A nanobody against the bacterial toxin RelE

The target is RelE, the toxin of a bacterial addiction module: MRPERPLLWVASSKRDYREFPSRVQDGFGFELYLAQTGQHPPSAKPLRGFGSGTLELVEDFDGDTYRTVYTVRFGEAIYVLHAFKKKSKRGIKTPQSDIDLIRRRLRDAEQDHAQRFKKESKR

The starting binder is a nanobody: QLQLVESGGGLVQAGGSMRLSCAASRNILYYIIGWHRQAPGKQRELVAKIIRGYPDYADSVKGRFTISRDNTKNTVYLQMNSLKVEDTAVYYCAAWRFLGTGVYWGQGTQVTVSS

Modelled complex:
């Protein structure tokens, strides 16, 4: 079997994700599973302004657009940073409040990773 | 409320082939579907799983077993080739969701590989 990196949820990201319609959760669940196994999720694209290791998944459902942002930057785990809904418009950028939250949570993920995956090599 | 019914098991000679089917009572598009097996005195082990078009296999069956699905029939197949006596087990179809609770199991189908 392909190894699966753990899926870690920053702050309220899991709770926010759980409030999505079931079909949206299932669609993102499939894509997050691919990310955990080292495969490329079909909707994944780098989130602008965050380098190549922070990616956005997109699901459209019932006239709304749902987004899930995750990062693979820290090696040992997939961190889910933010899950949110916005009214669907083609080409509409991610709101600045969501961008600021993602940036803050990326710092939280870095701190968690350093603590959770502390290496014995510090001796 | 998902129900799973396995079929296709039986007796087969070593080196032979067999196809198992797992019929689901409703749409399985968003489920991970797996085939597990349990030999006498052993723990149940996952041998193949598939989500949509992405299969994965245990090393012990890789290259000999192929999992596939037909979404129009809500059915998942396990094609077993180059069968060995060690493949003798009860084979179970299982289904689960990402971050879901619980696993749906079929009743199992016996596969016996004779030398």
């Amino acid at each position: 079997m392909r190894p699966e990196r753990p899926l870690l949820w920053v702050a309220s990201s899991k709770r926010d994700y759980r409030e999505f319609p079931s079909r949206v959760q299932d669609g993102f669940g499939f894509e997050l599973y691919l990310a955990q196994t080292g495969q490329h999720p079909p909707s994944a694209k780098p989130l602008r302004g965050f380098g190549s290791g922070t990616l956005e998944l997109v699901e459209d459902f019932d006239g709304d657009t749902y987004r899930t942002v995750y990062t693979v930057r820290f090696g040992e785990a997939i961190y889910v940073l933010h899950a949110f809904k916005k009214k669907s418009k083609r080409g509409i950028k991610t709101p600045q409040s969501d961008i600021d939250l993602i940036r803050r949570r990326l710092r939280d993920a870095e701190q968690d990773h350093a603590q959770r995956f502390k290496k014995e090599s510090k001796r | 409320q998902l129900q799973l019914v396995e079929s296709g098991g039986g007796l087969v000679q070593a080196g032979g082939s067999m196809r198992l089917s797992c019929a689901a009572s409703r749409n399985i598009l968003y489920y991970i579907i797996g085939w597990h097996r349990q030999a006498p005195g052993k723990q149940r082990e996952l041998v193949a799983k598939i989500i949509r078009g992405y299969p994965d296999y245990a090393d012990s069956v890789k290259g000999r077993f192929t999992i596939s699905r037909d979404n129009t029939k809500n059915t998942v197949y396990l094609q077993m080739n180059s069968l060995k006596v060690e493949d003798t087990a009860v084979y179970y179809c299982a289904a689960w969701r990402f971050l879901g609770t619980g696993v749906y199991w079929g009743q199992g189908t016996q596969v016996t590989v004779s030398s």

Residues are numbered sequentially along each chain, not by an antibody scheme. The site centers on a helical stretch of the target bearing D26, F30 and Y33. The binder's CDR2 meets the two aromatic rings and the target's N-terminus, CDR1 and CDR3 share D26, and CDR3 extends to a hydrophobic patch around target L7, W9 and Y17. All structures and outcomes here are computed predictions, not laboratory measurements. Each candidate is compared with the baseline, the best design up to that point.

The first candidate carries L99→I in CDR3, where leucine lies against target W9, Y17 and R18. The predicted verdict is worse binding. Isoleucine keeps a backbone hydrogen bond to R18 and reaches target L7, but the binder's F98 shifts off target L7 and L32. Branching close to the backbone may disturb how the loop sits.

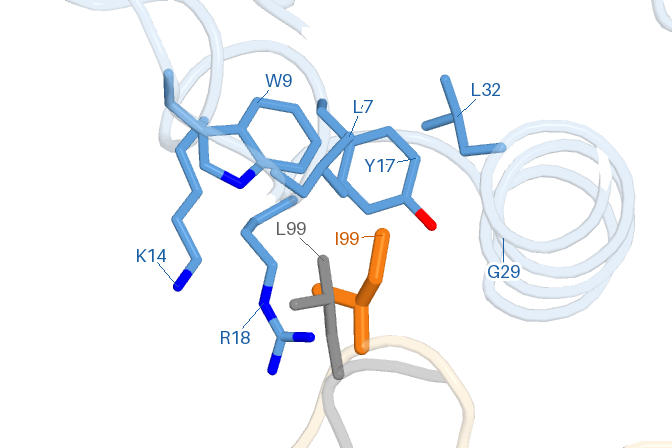
L99→I near target L7, W9, Y17 and R18, with the old side chain gray, the new one orange and target residues blue. Here and below, any dashes link polar atoms that lie close in one sampled model; the text follows the consensus of the predictions, so the two can differ.

In CDR1, Y30→F removes the hydroxyl from a ring resting on target D26. The substitution is worth a look because it leaves predicted binding about the same. Phenylalanine still meets D26 and also touches target R23, suggesting that the hydroxyl adds little. The baseline keeps tyrosine.

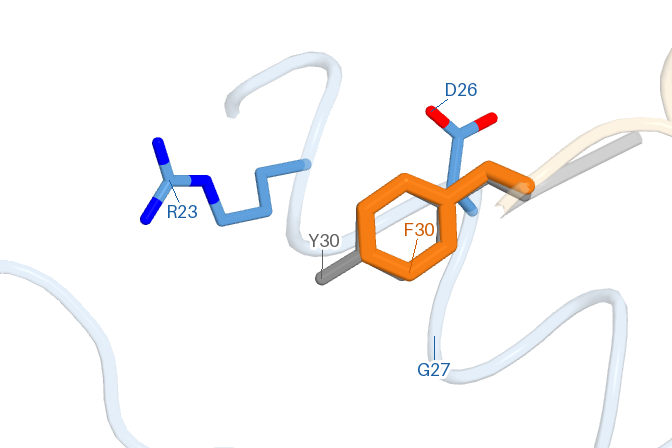
Y30→F beside target R23, D26 and G27.

I51→W enlarges a CDR2 side chain that sits against target F30 and Y33. Carrying it, the binder is predicted to bind far worse than the baseline. No reliable bound arrangement emerges, so new contacts cannot be described. The indole is probably too bulky for the space beside these rings.

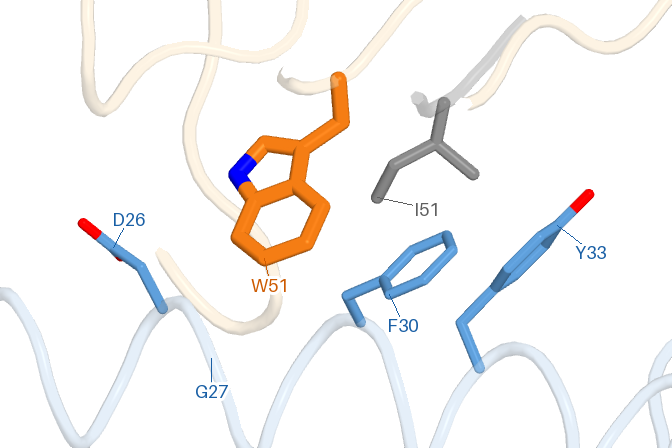
I51→W with target D26, G27, F30 and Y33.

R97→K exchanges one positive residue for another in CDR3, where arginine forms a salt bridge with target D26. The effect on the binder's modelled hold is to tighten it, and K97 enters the baseline. Lysine preserves the bridge and also settles against D26, perhaps because its slimmer tip fits more closely than a flat guanidinium group.

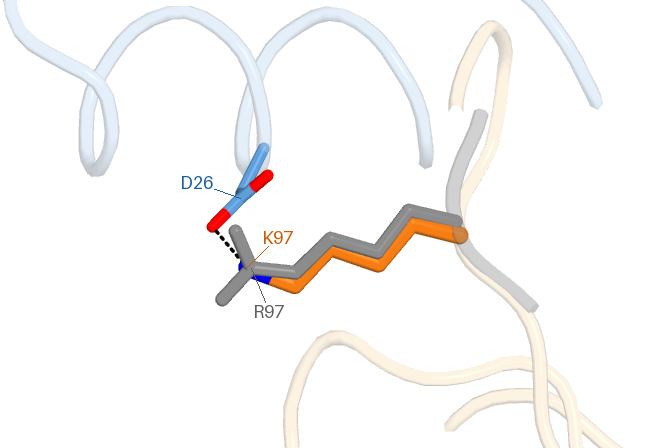
R97→K next to target D26.

L99→A shortens the leucine that touches target W9 and Y17. Owing to this substitution, the complex is expected to weaken. The backbone hydrogen bond to target R18 survives, but both aromatic contacts vanish, so the likely cost is lost hydrophobic burial.

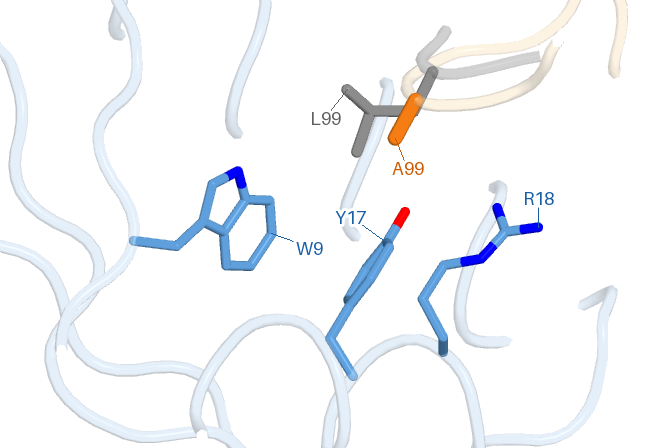
L99→A with target W9, Y17 and R18.

D56→V replaces a CDR2 aspartate that lies along target M1 and R2 and hydrogen-bonds to the R2 backbone. The computed verdict is much worse binding. Valine touches target Y33 instead, while binder L46 and K49 both lose target M1. A side chain unable to hydrogen-bond seems to release the target's N-terminus.

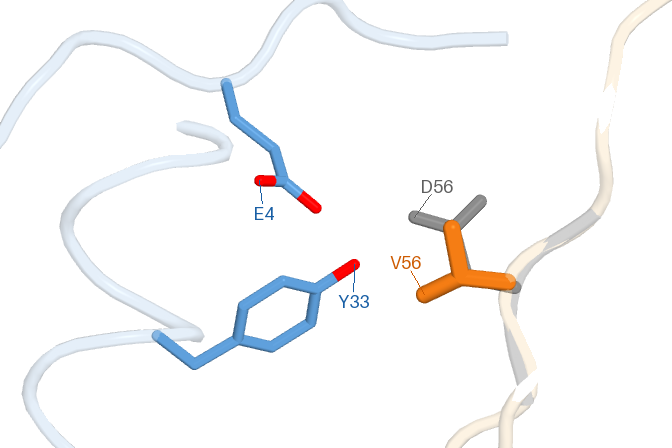
D56→V near target E4 and Y33, with the old binder laid onto the new pose.

R52→Y alters a CDR2 residue that leans on target F30. It merits attention because it sharply impairs predicted binding. Tyrosine still touches F30, and binder I32 gains target Y33, but binder Y54 loses F30. The new ring may displace Y54, although the contacts hardly explain so large a drop.

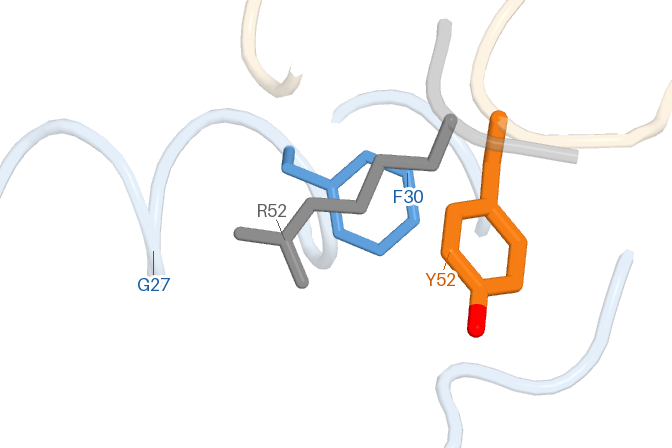
R52→Y beside target G27 and F30.

Y54→M puts a flexible chain in place of the CDR2 ring covering target F30 and L34. With methionine, the binder is expected to bind far worse than the baseline. The new residue meets only target Q39, in a loop, which suggests that a broad ring is needed to stay on the hydrophobic face of the helix.

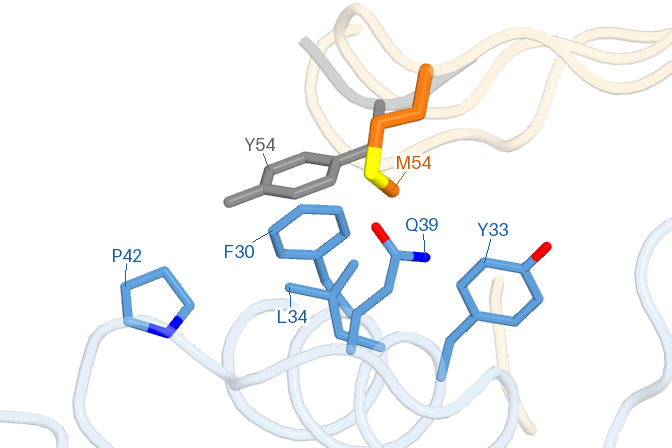
Y54→M with target F30, Y33, L34 and Q39.

Y30→E brings an acid to CDR1, where tyrosine now touches target R23 and D26. The predicted hold on the target is looser. Glutamate forms a salt bridge with R23 but also sits close to the negative D26. That repulsion, together with loss of the ring, probably outweighs the new ion pair.

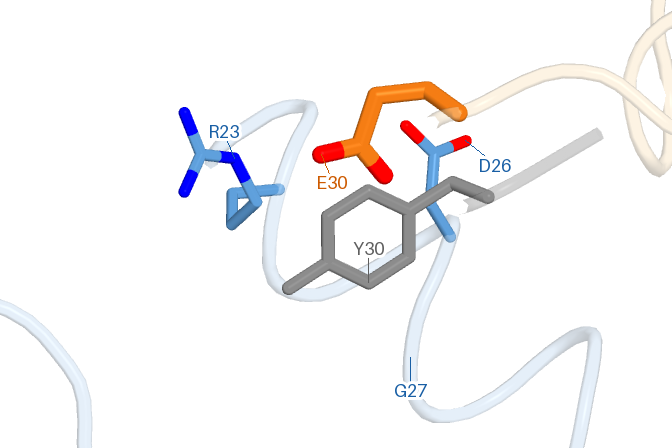
Y30→E near target R23, D26 and G27.

D56→R reverses the charge of the residue that holds target M1 and R2. With this substitution, the modelled complex stays about as stable as before, and the baseline keeps aspartate. Arginine retains the M1 contact and the hydrogen bond to the R2 backbone, touches target T37 and forms a salt bridge with target E4, while binder Y57 loses its backbone bond to M1. Set beside valine, this suggests that hydrogen bonding matters more here than the sign of the charge.

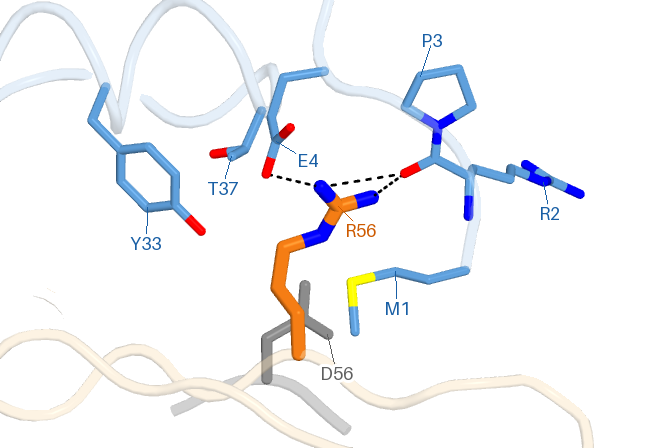
D56→R among target M1, R2, E4 and T37.

G100→E adds a side chain to a CDR3 position with no persistent target contact. The predicted verdict is improved binding, and E100 joins K97 in the baseline. Glutamate finds no lasting partner either. Elsewhere, binder F98 gains target W9 and Y17, and binder I32 takes over from K49 in pressing against target Y33. Replacing glycine may restrain the loop, but no direct contact explains the gain.

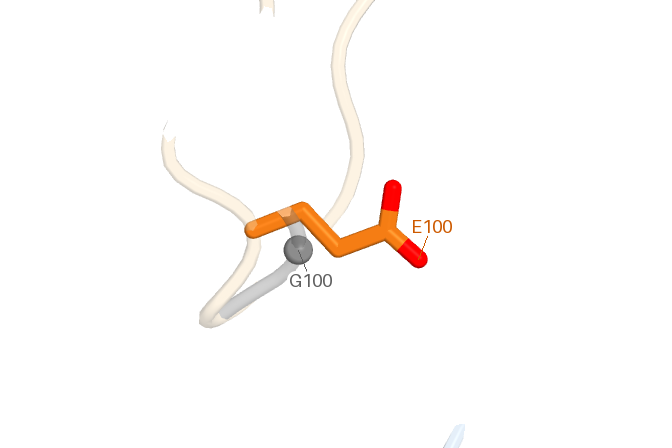
G100→E, with no target residue close enough to be drawn.

Y30→F is tried on this new baseline, where tyrosine spans target R23, D26 and G27. The repeat is informative because it again scarcely moves computed binding. Phenylalanine keeps the same partners, so the ring appears to do the work. Tyrosine stays.

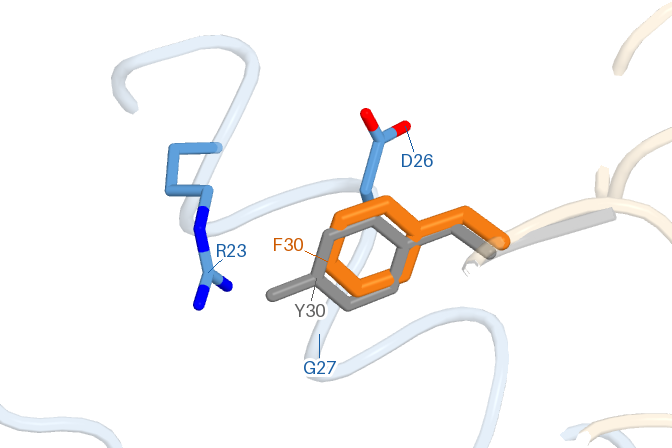
Y30→F against target R23, D26 and G27.

K49→Y replaces a CDR2 lysine that touches target M1, forms a salt bridge with E4 and hydrogen-bonds to Y33. Carrying tyrosine, the binder is predicted to bind far worse than the baseline. It can no longer be placed on the target with confidence. Loss of the charge pair and crowding by the ring are both plausible causes.

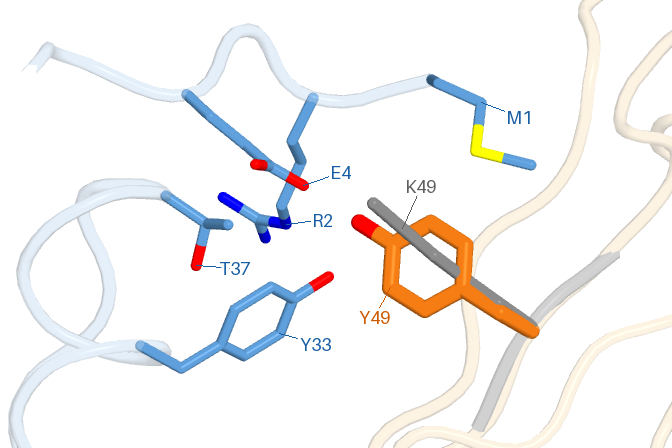
K49→Y near target M1, E4 and Y33, with the variant laid onto the earlier design's pose.

F98→P exchanges a CDR3 residue in contact with target L7, W9, Y17, G29 and L32. The predicted effect is a tighter hold, and P98 is carried forward. Proline touches only target G29 and Y33, but the binder's L99 now reaches target L7 and G29. Proline probably stiffens the loop and leaves room for leucine to fill the hydrophobic patch.

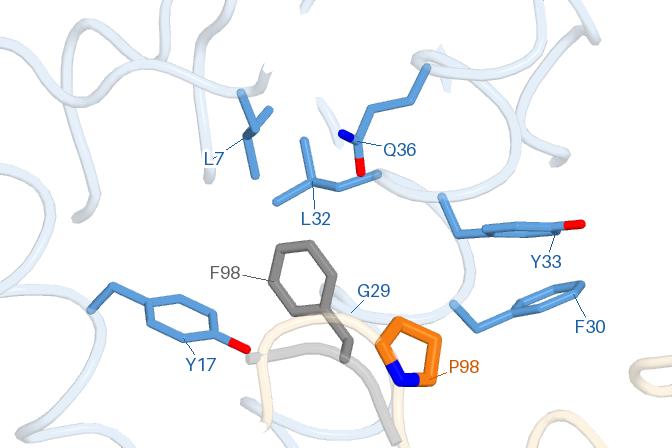
F98→P with target L7, Y17, G29, L32 and Y33.

Y54→I sets a branched aliphatic residue where tyrosine covers target F30 and L34. Owing to this substitution, the modelled complex weakens greatly. Isoleucine merely grazes target R2 and Q39. As with methionine, hydrophobicity alone seems unable to replace the ring's reach and flat face.

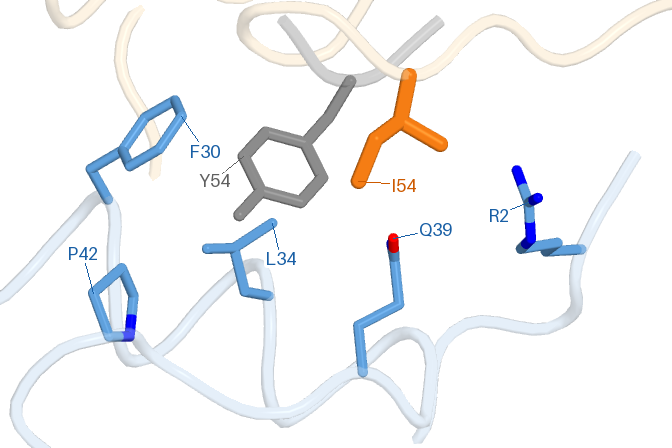
Y54→I with target R2, F30, L34 and Q39.

E100→D shortens the CDR3 acid, which in this baseline just brushes target R18. The verdict on predicted binding is steady, and glutamate stays. Aspartate forms a salt bridge with R18, while binder L99 loses target L7, so gain and loss may cancel.

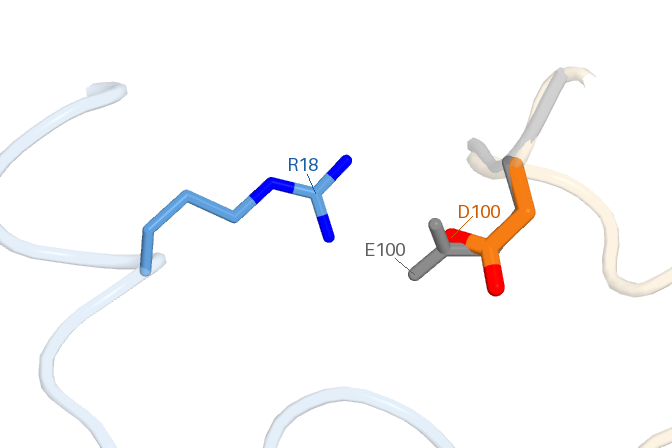
E100→D beside target R18.

The best design overall carries R97→K/F98→P/G100→E, all in CDR3. Its interface is modelled with confidence, and it is predicted to bind far better than the start. Its sequence is: QLQLVESGGGLVQAGGSMRLSCAASRNILYYIIGWHRQAPGKQRELVAKIIRGYPDYADSVKGRFTISRDNTKNTVYLQMNSLKVEDTAVYYCAAWKPLETGVYWGQGTQVTVSS

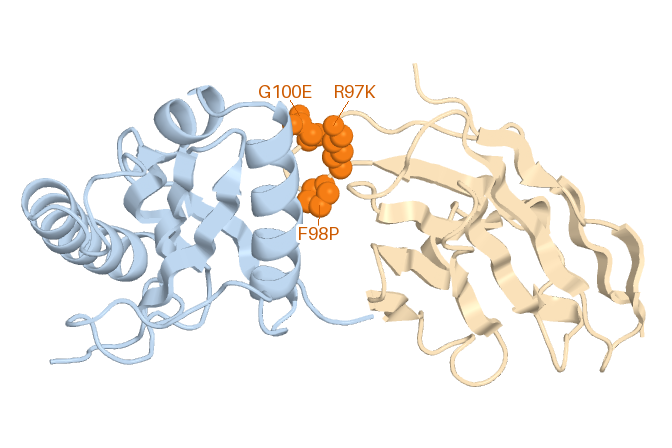
The whole final complex, with the target pale blue, the binder pale orange and the side chains of R97→K/F98→P/G100→E as orange spheres.

The predictions favor a binder that covers target F30, Y33 and L34 with a compact hydrophobic residue at 51, arginine at 52 and an aromatic ring at 54. For the target's N-terminus, they favor lysine at 49 to pair with E4 and a hydrogen-bonding side chain at 56, either aspartate or arginine. Target D26 is best met by lysine at 97 and tyrosine or phenylalanine at 30. Further along CDR3, they favor proline at 98, leucine at 99 against target L7, W9 and Y17, and either acid over glycine at 100.

On the binder, the predictions argue against large rings at 49, 51 and 52, methionine or isoleucine at 54, valine at 56, an acid at 30, and a shortened or β-branched side chain at 99.